# Substitutions in a minibinder against the swnK carrier domain

The target was the carrier domain of the PKS-NRPS hybrid synthetase swnK from Metarhizium robertsii.

Target sequence: SIVLHMVQATIAKALGYTRAEDVDASRPMQELGIDSLTAILTRNHLATLTGMALPPNIALLYPNLKSLSEFLLCRL

Starting design: SRAERRRAAMALEFEVAAEVLSEVAAELPPDEDLDDVVRPLADRMLRRLRARGASREVLRGFGRRLYEKNFGKIRAYLEEQRAARAQ

Predicted starting complex, target first:
């Protein structure tokens, strides 16, 4: 979906992956290498892209990118 | 417990990182070399964590990640923020 790709691209940028599709949407967030700083940067990018007011820790509230994208889809 | 201490440490790291990034982005000089911005930013984060009671282990881990993994990411983020203001 468009929202999942957006989330994958944002995480790829934050974590240094070459391609958005290389980020496994079902892989646990901790295994992707998310930490407190990259979570903040991810949130800031997502807020800009979506125009939504997002909690600063949004990237840590969900087990994987699929779940995060489903949340965002329901709110857009 | 160990899990509770890790959760509390992460929460503290999150608070300090968010505060300092916001402060620095608001103060961002238009022409300064961003390496000269990120280094004091990093020190500010570590000092604030220490002042708020972060353990030596938390400071060491946060500092390691900051300088080894996150320095370039912060620099890139601030560069984007500066470019956005110029428009």
């Amino acid at each position: 979906s468009i929202v999942l790709h957006m989330v994958q691209a944002t995480i790829a940028k934050a974590l240094g992956y070459t391609r958005a599709e290389d980020v496994d949407a079902s892989r646990p967030m901790q295994e992707l290498g998310i930490d407190s700083l990259t979570a903040i940067l991810t949130r800031n990018h997502l807020a800009t892209l979506t125009g939504m007011a997002l909690p600063p820790n949004i990237a840590l509230l969900y087990p994987n990118l699929k779940s995060l994208s489903e949340f965002l889809l329901c709110r857009l | 417990s160990r899990a509770e201490r890790r959760r509390a440490a992460m929460a503290l790291e999150f608070e300090v990182a968010a505060e300092v990034l916001s402060e620095v982005a608001a103060e961002l000089p238009p022409d300064e070399d961003l390496d000269d911005v990120v280094r004091p930013l990093a020190d500010r984060m570590l000092r604030r964590l220490r002042a708020r009671g972060a353990s030596r282990e938390v400071l060491r881990g946060f500092g390691r990640r900051l300088y080894e993994k996150n320095f370039g990411k912060i620099r890139a983020y601030l560069e984007e923020q500066r470019a956005a203001r110029a428009q």

All structures and binding outcomes here were computed, not measured.

The 87-residue binder met the target with helices 1 and 3. On helix 1, E13 hydrogen-bonded to target S36, F14 lay against target S36, A39, I40, P56, N57 and L60, and A18 touched target I40. On helix 3, R65 and N70 engaged target D35, I74 rested on target L37, and K73 lay along target A14, L15 and T38. Farther along, Y77 covered target L41, N44 and H45, and E80 formed a salt bridge with target K13.

Each trial changed one binder residue in the reference, the best design up to that point.

## Trial 1: N70R

The N70R variant was predicted to bind less strongly than the reference. N70, on helix 3, had hydrogen-bonded to target D35 and touched target L37. Arginine could in principle pair with the aspartate, but the complex could not be modelled with confidence. The longer side chain may not have fitted where the short amide did.

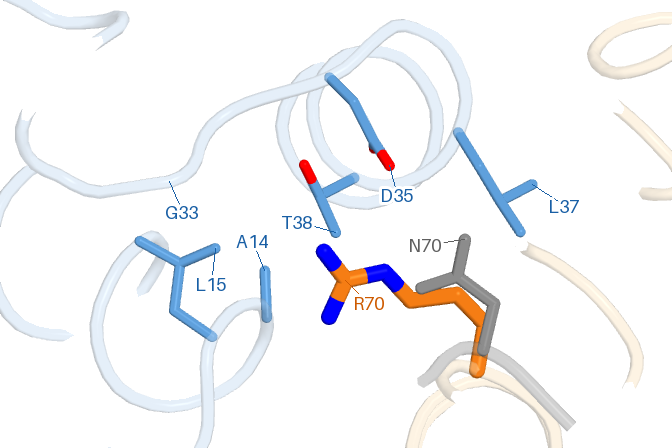
N70R near target A14, L15, D35, L37 and T38, with the old side chain gray, the new one orange and target residues blue. Only one of the repeated predictions is pictured each time, with dashes for its possible hydrogen bonds; the discussion ignores those that don't recur across predictions.

## Trial 2: E79R

Per the model, E79R probably did not alter affinity. Neither side chain at this helix 3 position made steady contact with the target, which likely explains why reversing the charge mattered so little.

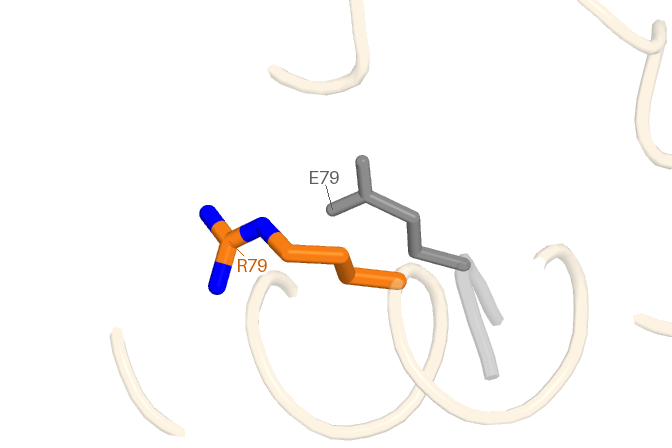
E79R, with no target residue close enough to be drawn.

## Trial 3: E80K

Adding E80K was expected to make binding weaker. E80, on helix 3, had formed a salt bridge with target K13, and with lysine there was no reliable pose. Exchanging an attractive pair for two positive charges was the likely cause.

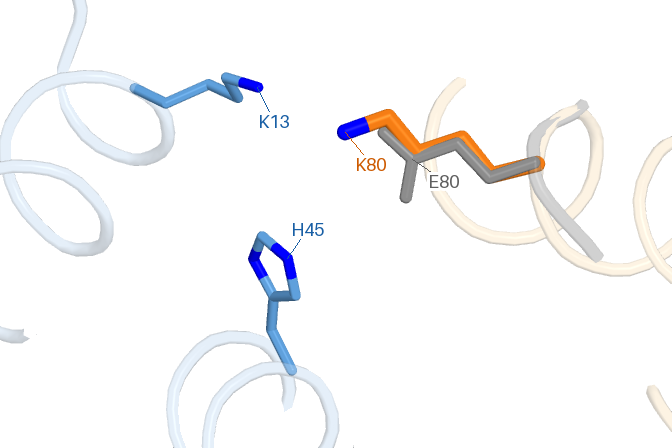
E80K with target K13 and H45.

## Trial 4: F14I

F14I made predicted binding much stronger. Isoleucine kept this helix 1 position against target S36, I40, P56 and N57, while giving up target A39 and L60. Elsewhere, binder M10 reached target L60, binder E13 settled against target S36, and binder M45 met target L37. Removing the bulky ring may have let the surrounding surface seat better. F14I was carried into the new reference.

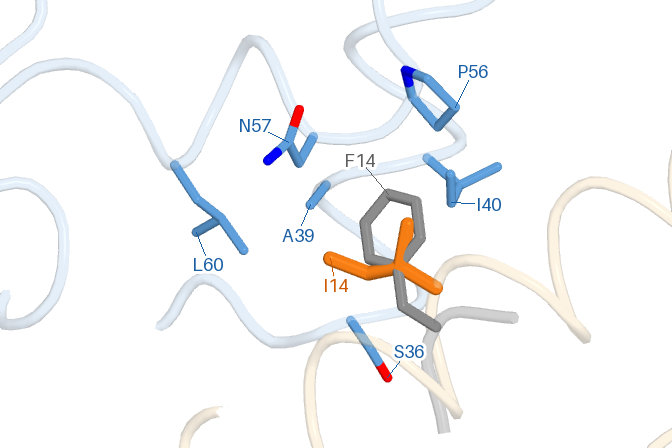
F14I among target S36, A39, I40, P56, N57 and L60.

## Trial 5: I14V

Once I14V was introduced, the modelled interaction stayed about as strong. Valine touched the same target residues as isoleucine: S36, I40, P56 and N57. Isoleucine's extra carbon apparently added little, and the reference kept I14.

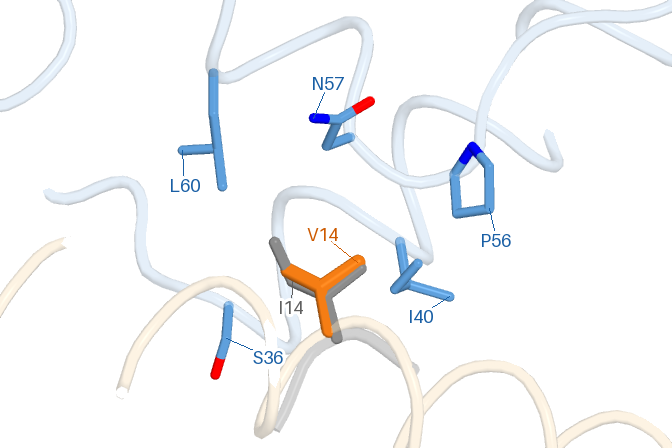
I14V among target S36, I40, P56, N57 and L60.

## Trial 6: E13W

Our model estimated that E13W greatly diminished binding. Binder E13, on helix 1, had lain against target S36 and hydrogen-bonded to it. The tryptophan variant could not be placed confidently on the target. A carboxylate is a good acceptor for a serine hydroxyl, and an indole probably could not take over that role.

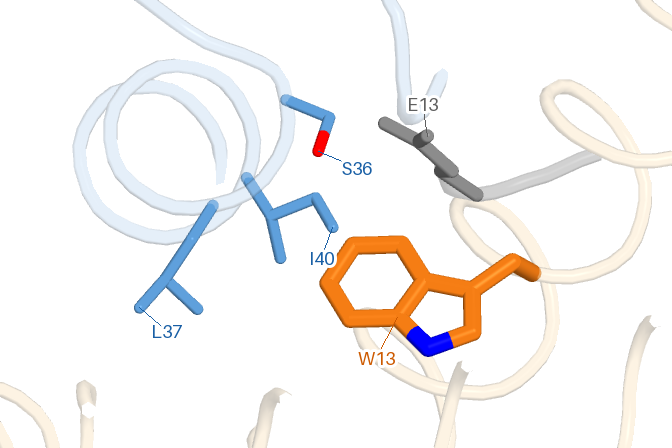
E13W with target S36, L37 and I40.

## Trial 7: L66P

The L66P variant was predicted to bind far less strongly than the reference. Binder L66 had rested on target L37, whereas proline only grazed target D35 and L37. Binder M10 gained target D35 and binder Y67 gained target L37, but binder E13, I14 and M45 lost their packing against target S36, I40 and L37, respectively. Proline lacks the backbone NH that a helix needs, so distortion of helix 3 may have compounded the loss of leucine.

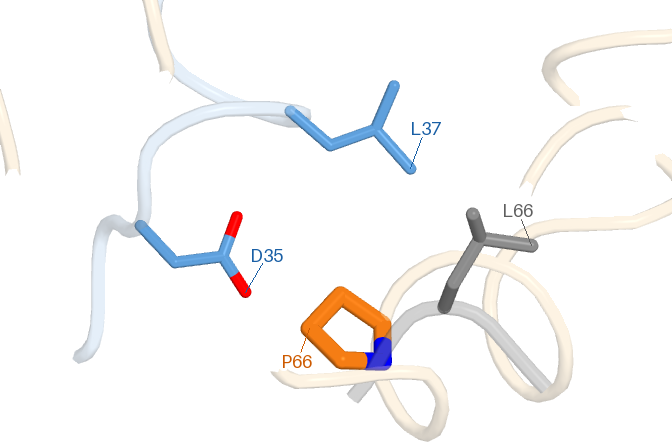
L66P with target D35 and L37.

## Trial 8: K73F

Per the model, K73F probably lowered affinity sharply. In the reference, this helix 3 lysine lay along target A14 and L15. Phenylalanine kept A14 but traded L15 for target L41, which binder L21 also reached. That exchange did not account for so large a drop, though lysine's flexibility or charge may have mattered.

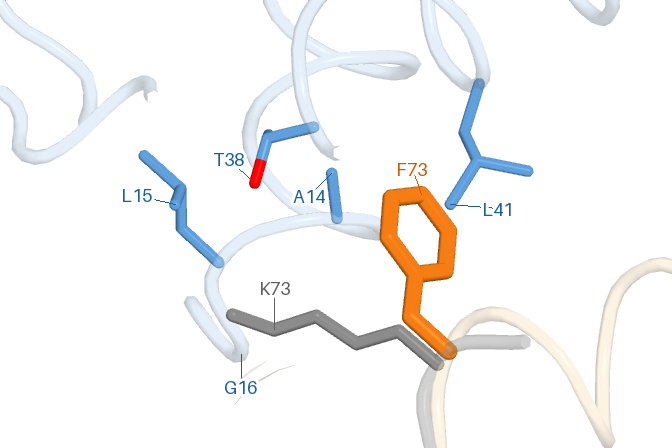
K73F near target A14, L15, T38 and L41.

## Trial 9: E13Y

Adding E13Y was expected to make binding much weaker. As with tryptophan, the modelled pose was too uncertain to read. Tyrosine can hydrogen-bond, but its neutral hydroxyl sits at the end of a rigid ring and was probably a poor replacement for the glutamate's bond to target S36.

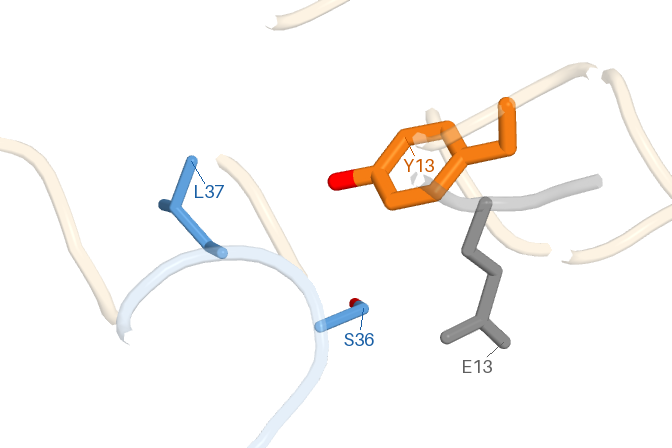
E13Y with target S36 and L37.

## Trial 10: Y77V

Y77V made predicted binding weaker. Valine at this helix 3 position still touched target L41 and N44, but lost target H45 and the hydrogen bond to N44. Binder A18 gained target P56, binder R65 bonded to target S36, and binder K73 moved from target L15 to L41. Meanwhile, binder N70 lost its bond to target D35, and binder M45 left target L37. Tyrosine's reach and hydroxyl seemed to help hold the binder in position.

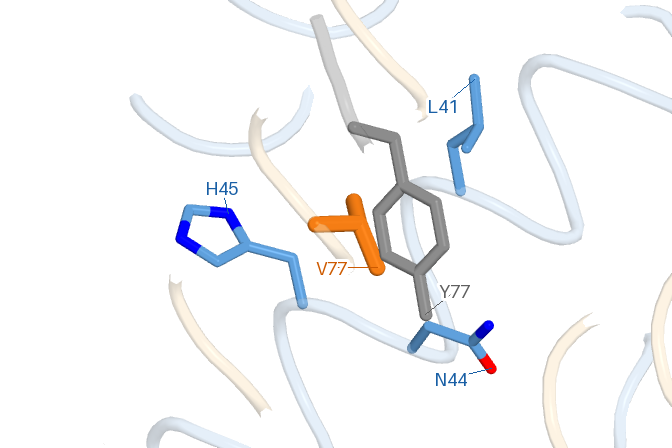
Y77V with target L41, N44 and H45.

## Trial 11: I74T

Once I74T was introduced, the modelled interaction remained about as strong. Isoleucine, on helix 3, had rested on target L37, while the smaller, more polar threonine only brushed target L37 and L41. Binder M45, F62 and L66 also lost L37. The contacts did not explain why this cost so little, and the reference kept I74.

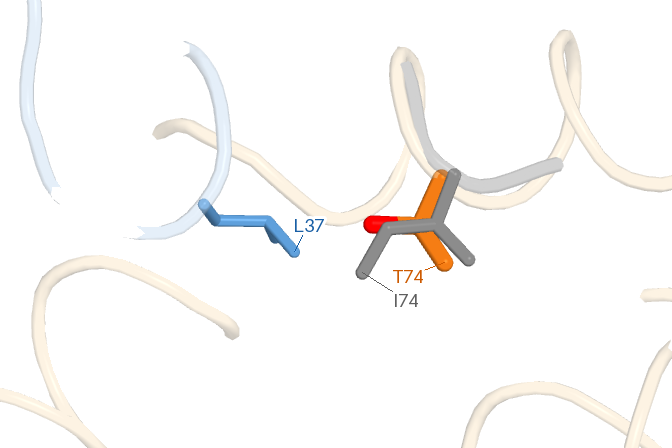
I74T with target L37.

## Trial 12: F62L

Our model estimated that F62L diminished binding. Binder F62, on helix 3, had reached target L37, but leucine made only a glancing contact with target S36. Since I74T had lost the same L37 contact with little effect, the ring may also have mattered for the binder's own packing.

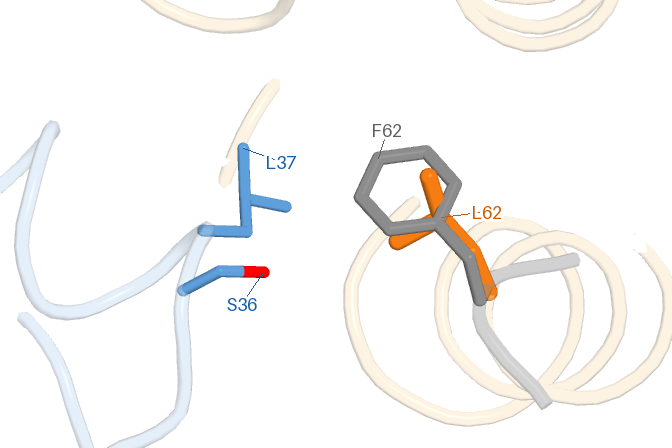
F62L with target S36 and L37.

## Trial 13: E13K

The E13K variant was predicted to bind far less strongly than the reference. Lysine lost the hydrogen bond to target S36 and scarcely touched it. Binder I14 shifted from target I40 to A39, and binder R65 lost target D35, salt bridge included. Together with the aromatic substitutions, this suggested that the site called for glutamate's acceptor chemistry, which a long polar side chain alone did not supply.

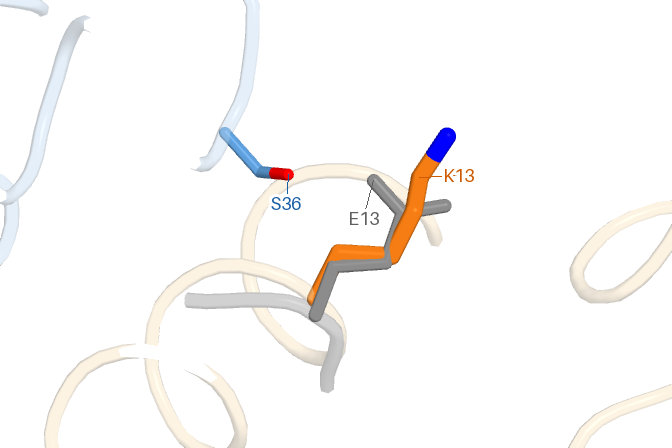
E13K with target S36.

## Trial 14: A11E

Per the model, A11E probably boosted affinity. Alanine at this helix 1 position had made no steady target contact, whereas glutamate hydrogen-bonded to the target loop residue N57. Binder M10 also gained target D35, while binder I14 lost target I40. The new bond, added at a previously unused position, was the likely source of the gain. A11E joined F14I in the reference.

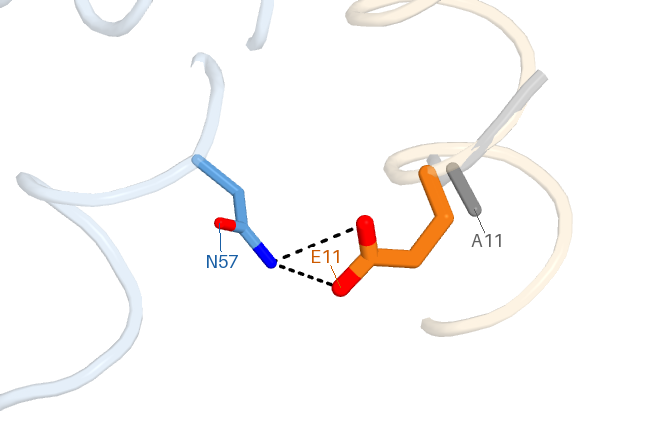
A11E with target N57.

## Trial 15: E80R

Adding E80R was expected to make binding weaker. In this reference, binder E80 paired with target K13 and also hydrogen-bonded to target H45. Arginine kept a bond to H45 but brought a positive charge close to K13. As with E80K, the result pointed to the importance of the charge pair.

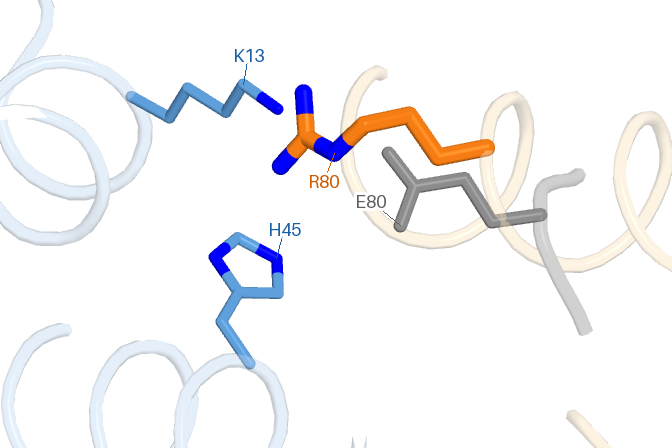
E80R with target K13 and H45.

## Trial 16: E80N

E80N made predicted binding weaker. The shorter, neutral asparagine kept neither the salt bridge to target K13 nor the bond to target H45. A loss without any like-charge repulsion suggested that the glutamate's own interactions were valuable.

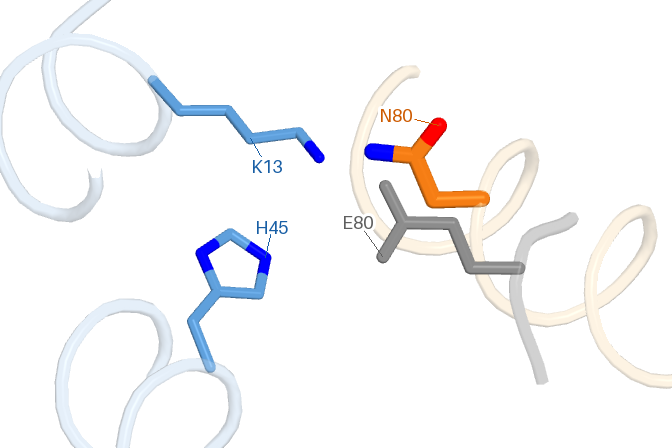
E80N with target K13 and H45.

## Trial 17: I14M

Once I14M was introduced, the modelled interaction strengthened. In this reference, binder I14 touched target S36, A39, P56, N57 and L60. Methionine gave up A39 and P56, kept the rest and recovered target I40. Binder A17 also gained I40, binder E11 gained L60, and binder M10 moved from target D35 to Q30, while binder M45 and F62 left target L37. A flexible, unbranched chain may have followed this surface better than a ring or a branched side chain. I14M was carried forward with A11E.

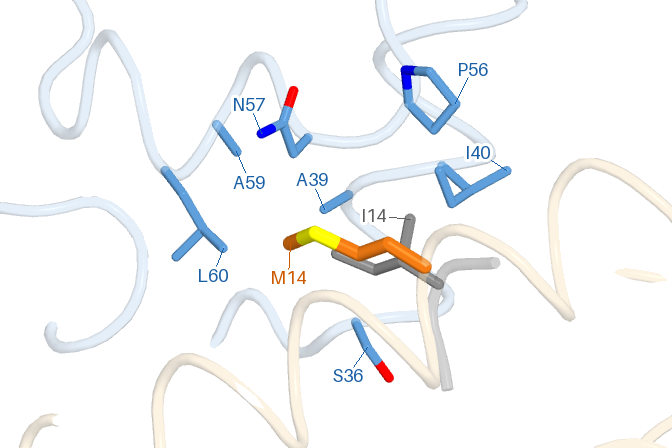
I14M among target S36, A39, I40, P56, N57, A59 and L60.

## Trial 18: R65Y

Our model estimated that R65Y diminished binding. Binder R65, on helix 3, had formed a salt bridge with target D35, which tyrosine hardly reached. Binder N70 lost its hydrogen bond to D35 too, suggesting that the arginine helped keep the aspartate engaged by both partners.

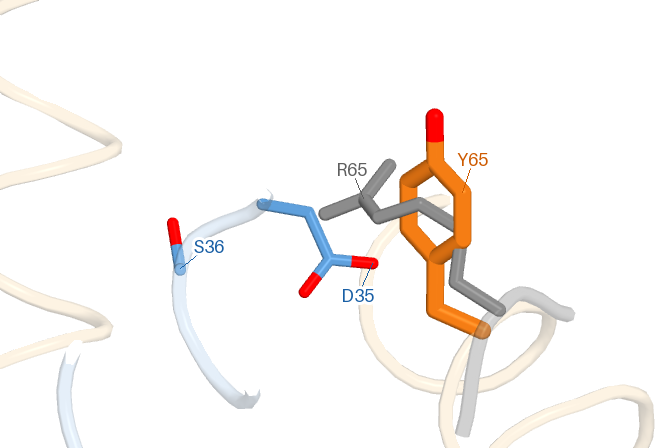
R65Y with target D35 and S36.

## Trial 19: R7L

The R7L variant was predicted to bind about as strongly as the reference. Binder R7, early in helix 1, had leaned on target L60, which the shorter leucine only skimmed. The contact appeared to be peripheral, and the reference kept R7.

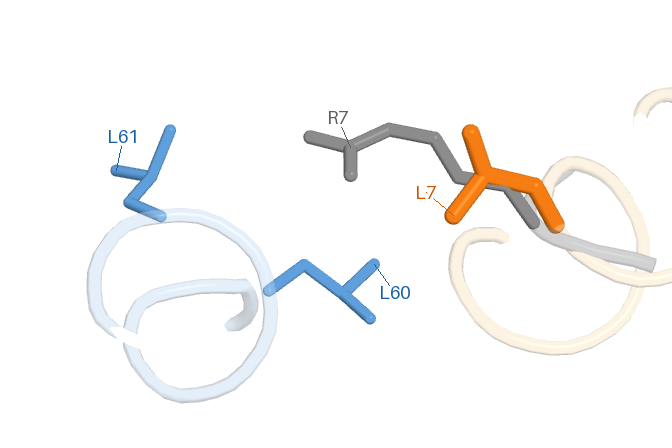
R7L with target L60 and L61.

## The final design

The best design overall came from trial 17 and carried A11E+F14M relative to the start. It was predicted to bind far more strongly than the starting design, with a confidently modelled interface.

Final sequence: SRAERRRAAMELEMEVAAEVLSEVAAELPPDEDLDDVVRPLADRMLRRLRARGASREVLRGFGRRLYEKNFGKIRAYLEEQRAARAQ

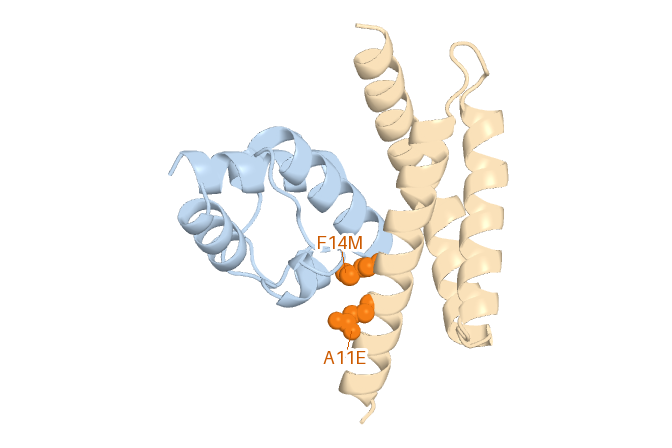
The final complex, with the target pale blue, the binder pale orange and side chains that differ from the start as orange spheres.

## What this target wants from a binder

On binder helix 1, the predictions favored a non-aromatic hydrophobic residue at position 14, against target S36, I40, N57 and L60. Methionine did best, isoleucine and valine were comparable, and phenylalanine trailed. They also favored glutamate at position 11 for target N57 and at position 13 for target S36. Binder M10, A17 and A18 completed this face but were not varied.

On helix 3, they favored R65 and N70 around target D35, and E80 opposite target K13 and H45. Y77 supplied a ring and a hydrogen bond across target L41, N44 and H45. K73, F62 and L66 were also worth keeping, although the last two may have served partly to support the binder's fold.

The largest predicted losses came from aromatic residues or lysine at binder position 13, proline at 66 and phenylalanine at 73. The predictions also disfavored removing or reversing the charge at 80, tyrosine at 65, arginine at 70, and smaller side chains at 62 and 77. Positions 7, 74 and 79 each tolerated the one substitution tried.